The target is a sigma-70 family RNA polymerase sigma factor from Bryobacterales.

Target sequence: MTTDFQSFYQQHSQTVFRTALRVTGNPADAEDVLQTVFMRLLKSDQRDNPRFAAEAYLRRAATNASIDIIRRRNSQNETSLELGRERAGPESTAFLKQRLREALSKIPPQDAELFCLKHLEGLSYEELSEQFGIERGTVASRLHRIRHTLQFEIAK

Starting binder sequence: MTKEELEAANNVVVMSVKLELFPDLKEVKKVSKEILKKVSKFDYKYFEPHELDAVKFLKKILK

The predicted pose of the binder on its target:
């Protein structure tokens, strides 16, 4: 691991951690995502690409890794995450965030990714169009459908 | 940025998303007001642009 990579990590690690924390809602999971994302980047040649856009790549990589975690947790254990703590009650921030995570874990991962990048990470329609290789209008129509699906999944 | 500041910034973003999906949901409005009070104590210097947009959105909706 070179000094150049250590500087790159220092510059970007908080972005990855913040993205992961928004999606997973769990600091330990966010640290796991941080390690996974940077280990994968260290093993790749992505940084050698002169068109490498670090922030966009890292937000997408962090989002994808985080969606994988919440889907695994939803499929493995419904009890510990569904409680939201008895003392916090159904009005808590933790409970409301968990309802969104549960809904995200129930839709196709590609849809969850697009939603998170737009609504949690603040990417523009143009940025999403470039990252996904689809027209801006197609991004907008897919997000409209995804929002409707999430409204249905959350409204129980 | 402290752990407390980071959590508050993330909470503002997540609640703004829920209010976009459910603008009239009283439960989300109540929790969002609490989050706004908490975040008002922090220096916004280290907030990302979309986190600041989320603060503005919540203030507008909950006015």
């Amino acid at each position: 691991m070179t000094t150049d990579f250590q500087s790159f990590y220092q510059q970007h690690s908080q972005t990855v951690f913040r993205t992961a924390l928004r999606v997973t809602g769990n600091p330990a999971d966010a640290e796991d995502v941080l390690q996974t994302v940077f280990m994968r980047l260290l093993k790749s040649d992505q940084r050698d690409n002169p068109r490498f856009a670090a922030e966009a790549y890292l937000r997408r990589a962090a989002t994808n890794a985080s969606i994988d975690i919440i889907r695994r947790r939803n499929s493995q254990n419904e009890t510990s995450l569904e409680l939201g703590r008895e003392r916090a009650g159904p009005e808590s921030t933790a409970f409301l965030k968990q309802r969104l995570r549960e809904a995200l874990s129930k839709i196709p991962p590609q849809d969850a990714e697009l939603f998170c990048l737009k609504h949690l990470e603040g990417l523009s329609y143009e940025e999403l169009s470039e990252q996904f290789g689809i027209e801006r209008g197609t991004v907008a129509s897919r997000l409209h459908r995804i929002r409707h699906t999430l409204q249905f999944e959350i409204a129980k | 940025m402290t752990k407390e500041e980071l959590e508050a910034a993330n909470n503002v973003v997540v609640m703004s998303v829920k209010l976009e999906l459910f603008p009239d949901l009283k439960e989300v409005k109540k929790v969002s007001k609490e989050i706004l009070k908490k975040v008002s104590k922090f220096d916004y210097k280290y907030f990302e642009p979309h986190e600041l947009d989320a603060v503005k959105f919540l203030k507008k909706i909950l006015k």

All structures here are computed, and each verdict on binding is a prediction drawn from them, not a measurement.

The first trial puts leucine in place of the binder's Lys3 and phenylalanine in place of Met15, both in helix 1. Lys3 has no steady contact, while Met15 rests on the target's Leu96. Compared with the template, the best design so far, is binding increased, decreased or unchanged?

Prediction: Greatly decreased. Leu3 reaches the target's Phe17 and Pro27, and Phe15 still touches Leu96, but the binder's Val28 and Val31 lose that leucine. The bulky ring may displace helix 2, though neither substitution is tested alone.

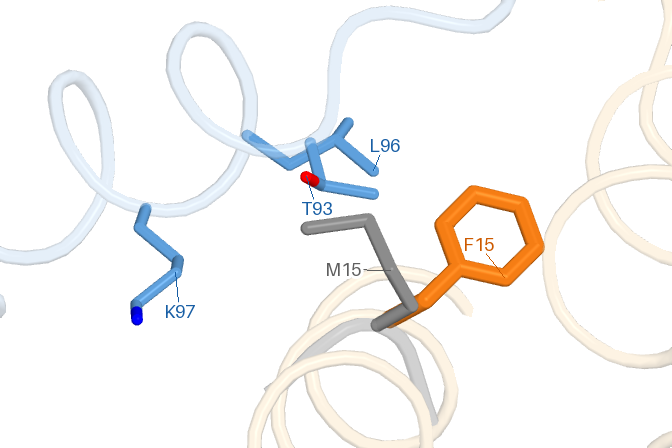
Phenylalanine in place of Met15 near Thr93, Leu96 and Lys97, with the old side chain gray, the new one orange and target residues blue. Only one of the repeated predictions is pictured each time, with dashes for its possible hydrogen bonds; a bond that most other predictions lack is treated as absent in the text.

Next, glycine replaces Val17, which lies against the target's Phe115 and His119. Methionine replaces His50 in helix 3, which hydrogen-bonds to the target's Leu120 backbone and touches Glu121 and Gly122. Is the result a stronger or weaker binder?

Prediction: Much weaker. Gly17 only grazes His119, and Met50 touches the target's Arg22 and Glu121 without the hydrogen bond. Lost packing and a lost polar anchor could both contribute.

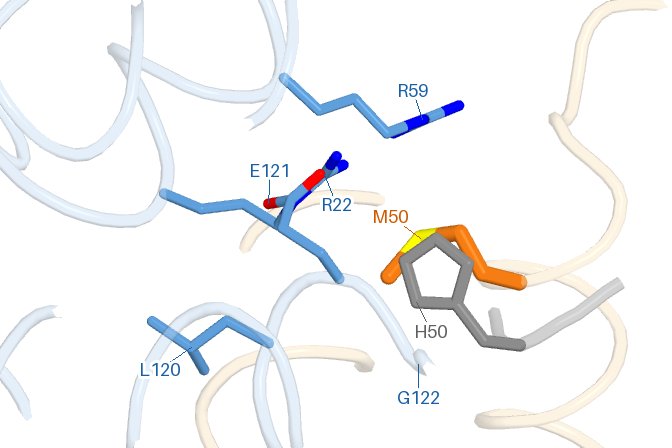
Methionine in place of His50, near the target's Arg22, Leu120 and Glu121.

Serine now stands in place of both Asn10, which hydrogen-bonds to the target's Arg22, and Lys63, which has no steady contact. Would skipping this trial mean missing a better binder?

Prediction: Yes, it binds better and becomes the template. Ser10 touches the target's Leu21, Ser63 makes no steady contact, and the binder's His50 picks up a hydrogen bond to Arg22. A smaller residue at position 10 may let the arginine settle differently, although the two substitutions are not separated.

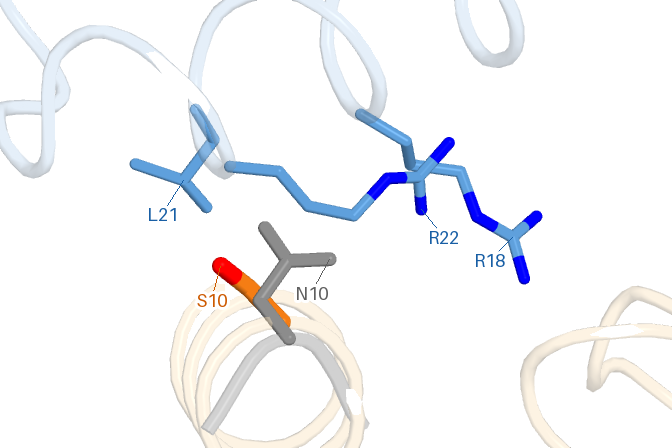
Serine in place of Asn10, near the target's Arg18, Leu21 and Arg22.

What does aspartate in place of Ser10, with isoleucine in place of Val31, do to binding? The serine touches the target's Leu21, and the valine, in helix 2, covers its Ser92, Thr93 and Leu96.

Prediction: Binding decreases. Asp10 forms a salt bridge with the target's Arg22, but Ile31 shifts to Glu91 and Ser92, and the binder's Leu6 and Val13 lose contacts. The new charge pair apparently cannot make up for the disturbed packing.

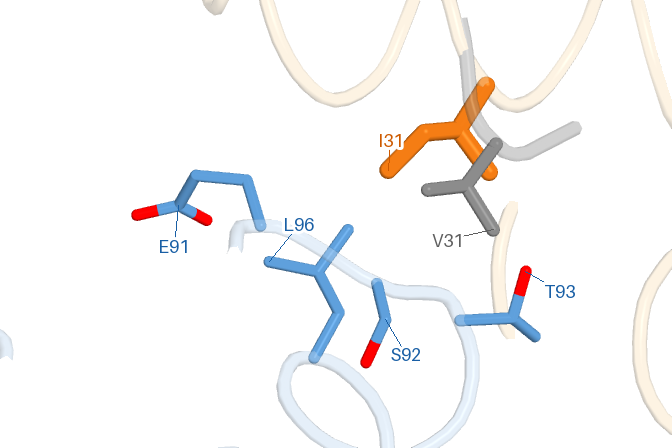
Isoleucine in place of Val31, near the target's Glu91, Ser92, Thr93 and Leu96.

The binder's Met1 brushes the target's Gln14 and Arg18. The binder's Leu21 lies against the target's Arg147 and Gln151, with a backbone hydrogen bond to the latter. With glutamine in place of Met1 and methionine in place of Leu21, is the binder stronger or weaker?

Prediction: Neither; it is comparable. Gln1 hydrogen-bonds to Gln14 and Arg18, and Met21 adds the target's Leu150. The binder's Tyr46 and Glu48 each lose a contact with Arg18, so gains and losses may cancel. The template stays.

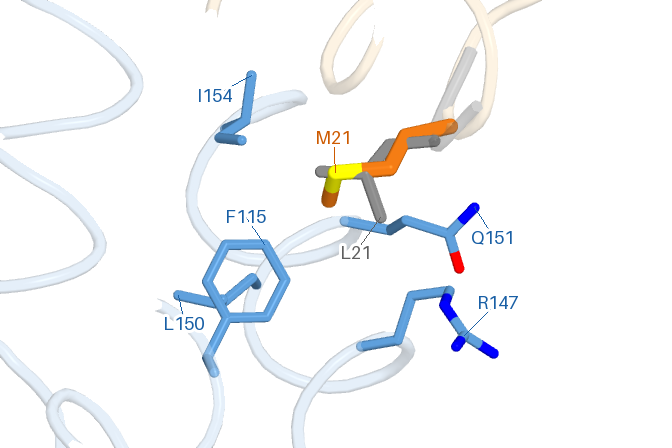
Methionine in place of Leu21, near the target's Arg147, Leu150 and Gln151.

Consider tryptophan in place of Leu6, which sits on the target's Gln14, Phe17 and Arg18, together with histidine in place of Val17, which meets its Phe115, His119 and Leu120. Would leaving this pair out forfeit a better binder?

Prediction: No, binding declines sharply. Trp6 keeps the same partners, but His17 retains only Phe115, and the binder's Glu20 and His50 lose hydrogen bonds. A polar ring may suit valine's site poorly, and tryptophan's bulk may add strain.

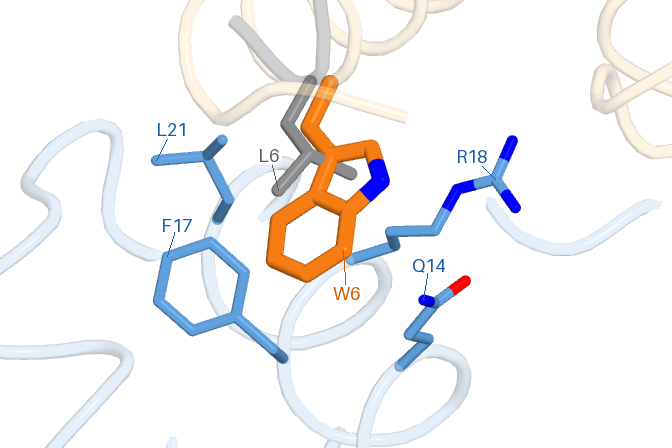
Tryptophan in place of Leu6, near the target's Gln14, Phe17 and Arg18.

Phe22, in the loop after helix 1, contacts the target's Gln151 and Ile154, while Glu27 in helix 2 touches its Glu91. Do leucine in place of Phe22 and aspartate in place of Glu27 raise binding, lower it or leave it unchanged?

Prediction: They lower it greatly. Leu22 reaches only Ile154, and Asp27 holds its negative charge close to Glu91. Reduced coverage and repulsion are both plausible causes.

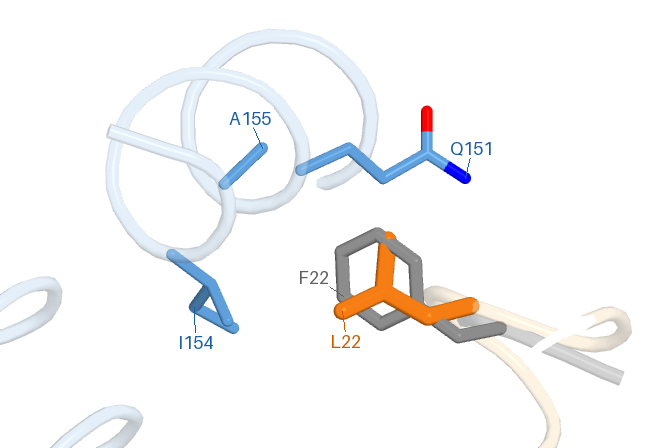
Leucine in place of Phe22, near the target's Gln151, Ile154 and Ala155.

Leucine in place of Lys3 returns, now with aspartate in place of Asn11. Lys3 has no steady partner, and Asn11 hydrogen-bonds to the target's Lys97. Would you call this binder stronger or weaker?

Prediction: Stronger, and both substitutions enter the template. Leu3 again finds the target's Phe17 and Pro27, while Asp11 turns the hydrogen bond into a salt bridge. Either may help. Leucine's success in this pairing also casts suspicion on Phe15 in the first trial.

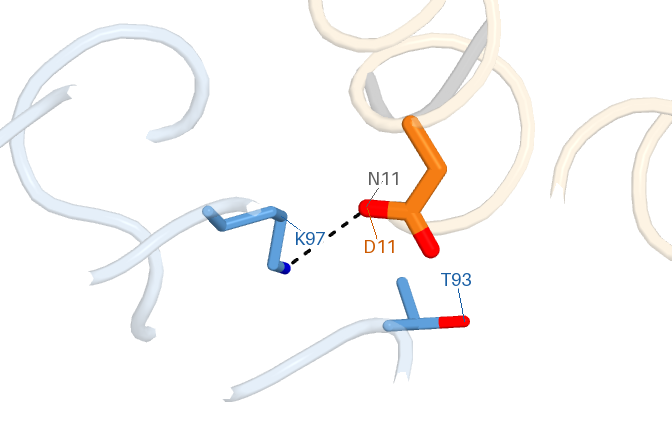
Aspartate in place of Asn11, near the target's Thr93 and Lys97.

Lys18, in helix 1, lies against the target's Leu96 and hydrogen-bonds to its backbone. Would passing over leucine in place of Lys18 mean missing an improvement?

Prediction: Yes, binding improves, and Leu18 is carried forward. It keeps the contact with Leu96, and the binder's Phe22 reaches the target's Ala155. This lone substitution gives up a hydrogen bond, suggesting that a nonpolar side chain suits the site better than a charge does.

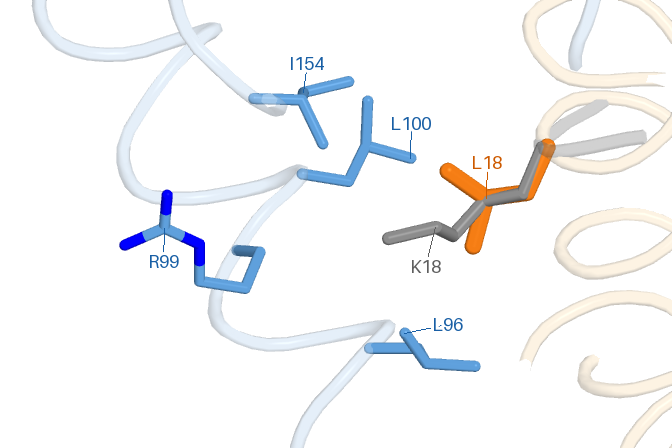
Leucine in place of Lys18, near the target's Leu96, Arg99, Leu100 and Ile154.

Now isoleucine replaces Leu6, on the target's Gln14, Phe17 and Arg18, and alanine replaces Ile35, which only skims its Thr93. How would you classify the effect on binding?

Prediction: Essentially unchanged, and the template stands. Ile6 keeps all three partners, and Ala35 has no steady contact. A similarly sized aliphatic residue seems sufficient at position 6, and position 35 appears peripheral.

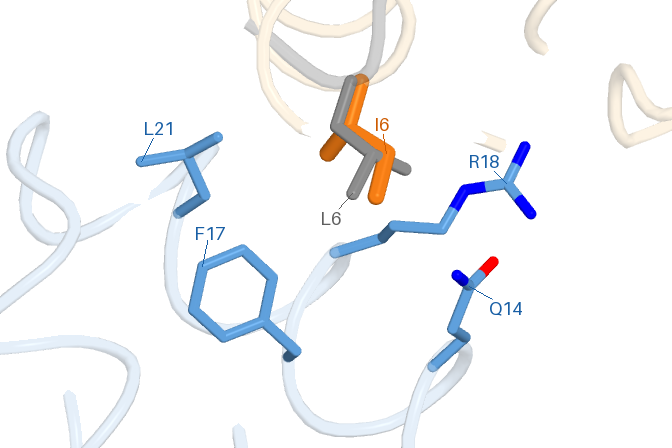
Isoleucine in place of Leu6, near the target's Gln14, Phe17 and Arg18.

Phe22 now covers the target's Gln151, Ile154 and Ala155, while Phe47, in a loop, hardly reaches its Arg18. Do tryptophan in place of Phe22 and glutamine in place of Phe47 strengthen or weaken the binder?

Prediction: They weaken it. Trp22 trades Gln151 for the target's Arg99, Gln47 remains marginal, and the binder's Glu48 loses its salt bridge to Arg18. The larger ring may fit less well, or Phe47 may be needed to support its loop.

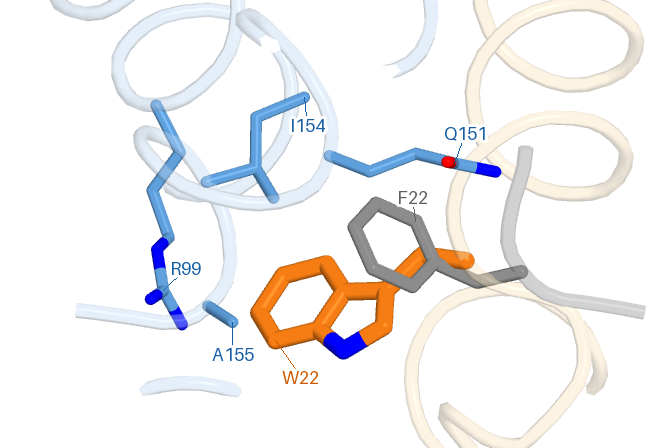
Tryptophan in place of Phe22, near the target's Arg99, Gln151, Ile154 and Ala155.

Take isoleucine in place of Val17, which rests against the target's Phe115 and His119. Would omitting it cost a better binder?

Prediction: No, it binds about the same, and valine stays. Ile17 keeps both partners. The binder's Glu20 gains a salt bridge to the target's Arg147, while His50 loses Arg22. The site seems to accept either branched, nonpolar residue.

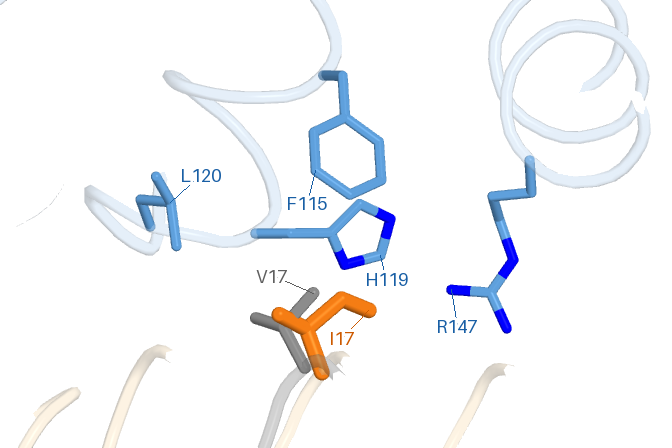
Isoleucine in place of Val17, near the target's Phe115, His119 and Leu120.

Glu48, in the loop before helix 3, forms salt bridges with the target's Arg18, Arg22 and Arg59. With glutamine in place of Glu48, does binding rise, fall or hold?

Prediction: It holds, and the template is unchanged. Gln48 lies against Arg18 and hydrogen-bonds to Arg22. The lost salt bridges matter surprisingly little, perhaps because the binder's Glu51 still pairs with those two arginines.

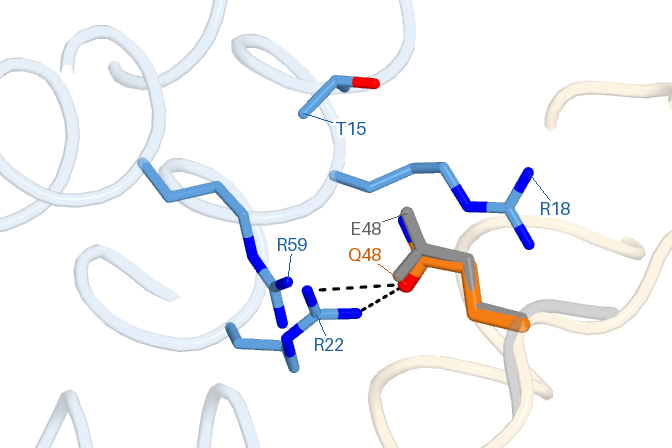
Glutamine in place of Glu48, near the target's Arg18, Arg22 and Arg59.

Lysine in place of Glu27 reverses the charge of a residue touching the target's Glu91. Is this binder stronger or weaker?

Prediction: Neither, so glutamate remains. Lys27 touches the target's Glu91 and Leu96 but forms no salt bridge. Opposite charges being neighbors is evidently not enough here.

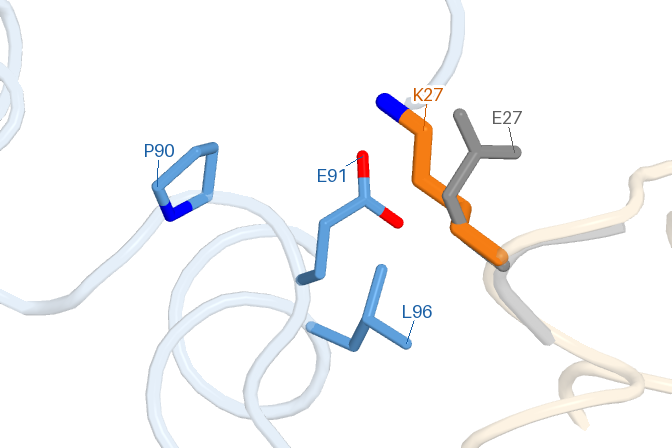
Lysine in place of Glu27, near the target's Pro90, Glu91 and Leu96.

Serine in place of Asp11 alters the partner in the salt bridge to the target's Lys97, and glutamine in place of Glu27 alters the neighbor of its Glu91. Would dropping this trial mean overlooking a better binder?

Prediction: No, binding is similar, and neither is kept. Ser11 hydrogen-bonds to Lys97, and Gln27 still touches Glu91. A neutral polar partner may satisfy the lysine, which hints that Leu3 mattered in the earlier gain.

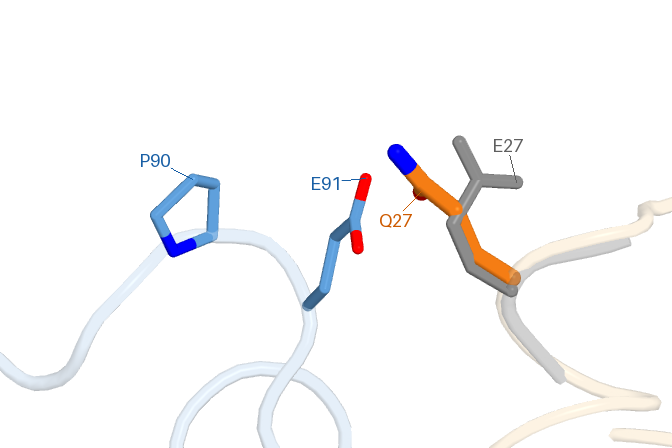
Glutamine in place of Glu27, near the target's Pro90 and Glu91.

Methionine in place of the binder's Leu21 now appears alone. The leucine contacts the target's Arg147 and Gln151. Is binding increased, decreased or unchanged?

Prediction: About unchanged, and leucine is retained. Met21 keeps the backbone hydrogen bond to Gln151 and adds the target's Phe115 and Ile154, while the binder's Phe22 loses Ala155. Both nonpolar side chains seem to fill the site adequately.

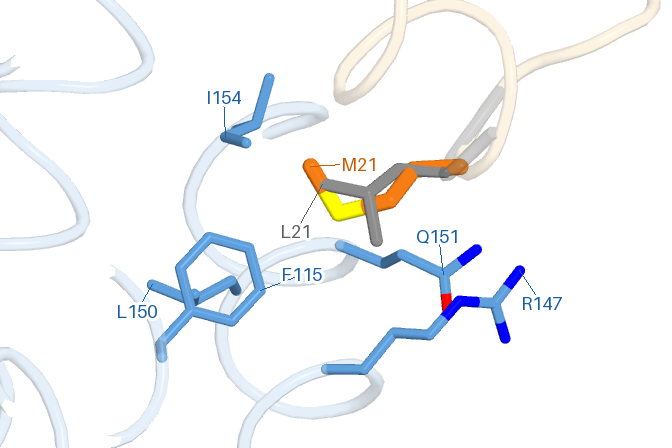
Methionine in place of Leu21, near the target's Phe115, Arg147, Gln151 and Ile154.

Val14, in helix 1, touches the target's Arg22, and Phe47 grazes its Arg18. Would tryptophan in place of Val14 and glutamate in place of Phe47 give a stronger or weaker binder?

Prediction: Far weaker. Trp14 hydrogen-bonds to the Arg22 backbone and spreads across the target's Lys97, Leu100, Arg101 and Leu120, but the binder's Ser10, Phe22 and Val31 lose contacts. Glu47 has no steady partner. The large ring may wedge the surfaces apart, though losing Phe47 could also hurt.

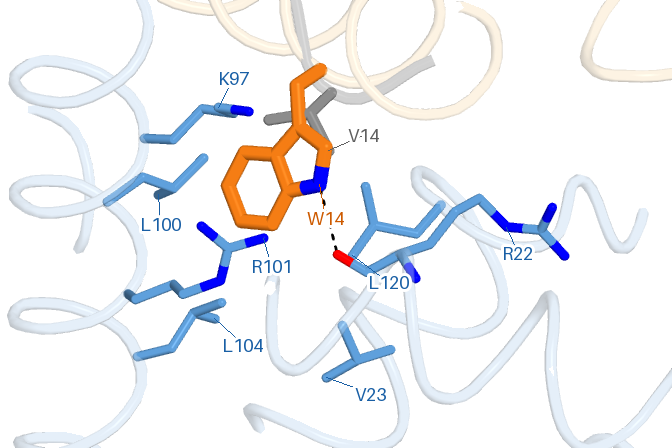
Tryptophan in place of Val14, near the target's Arg22, Lys97, Leu100, Arg101 and Leu120.

Glutamate goes in place of Leu18, which rests on the target's Leu96, and tyrosine in place of Phe47, at the edge of its Arg18. Would setting this pair aside mean missing a better binder?

Prediction: No, binding drops steeply. Glu18 forms a salt bridge with the target's Arg99 but leaves Leu96, while Tyr47 stays marginal. Together with the lysine result, this suggests that position 18 favors nonpolar packing over either charge, though tyrosine may share the blame.

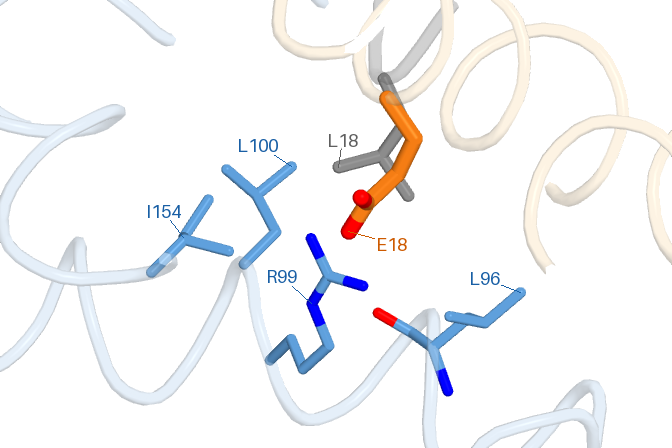
Glutamate in place of Leu18, near the target's Leu96, Arg99 and Leu100.

The best design carries Leu3, Ser10, Asp11, Leu18 and Ser63. It is predicted to bind far better than the starting design, with a confidently modelled interface.

Final binder sequence: MTLEELEAASDVVVMSVLLELFPDLKEVKKVSKEILKKVSKFDYKYFEPHELDAVKFLKKILS

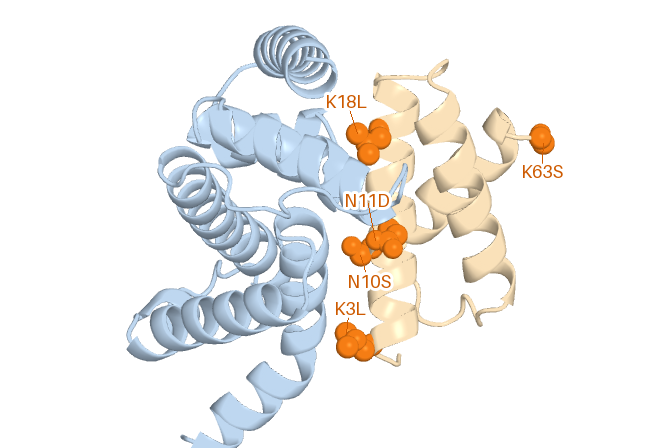
The final complex, with the target pale blue, the binder pale orange and the side chains that differ from the start as orange spheres.

For this target, the predictions favor a first helix lined with moderately sized nonpolar side chains. Leucine at position 3 and leucine or isoleucine at 6 cover the target's Phe17. Valine or isoleucine at 17 meets its Phe115 and His119, and leucine or methionine at 21 meets its Arg147 and Gln151. The best-isolated gain is leucine at 18, which joins the binder's Val28 and Val31 around the target's Leu96. Phenylalanine at 22 covers its Ile154.

Among polar positions, the predictions favor serine at 10, and aspartate or serine at 11 facing the target's Lys97. The binder's His50 and Glu51 engage the target's Arg22, while positions 27 and 48 tolerate losing their charge.

Judging mostly from paired substitutions, the predictions disfavor large rings at 6, 14 and 15, glycine or histidine at 17, a charge at 18, and replacing Phe22 or Phe47. Above all, they discourage gaining a salt bridge at the expense of nonpolar packing.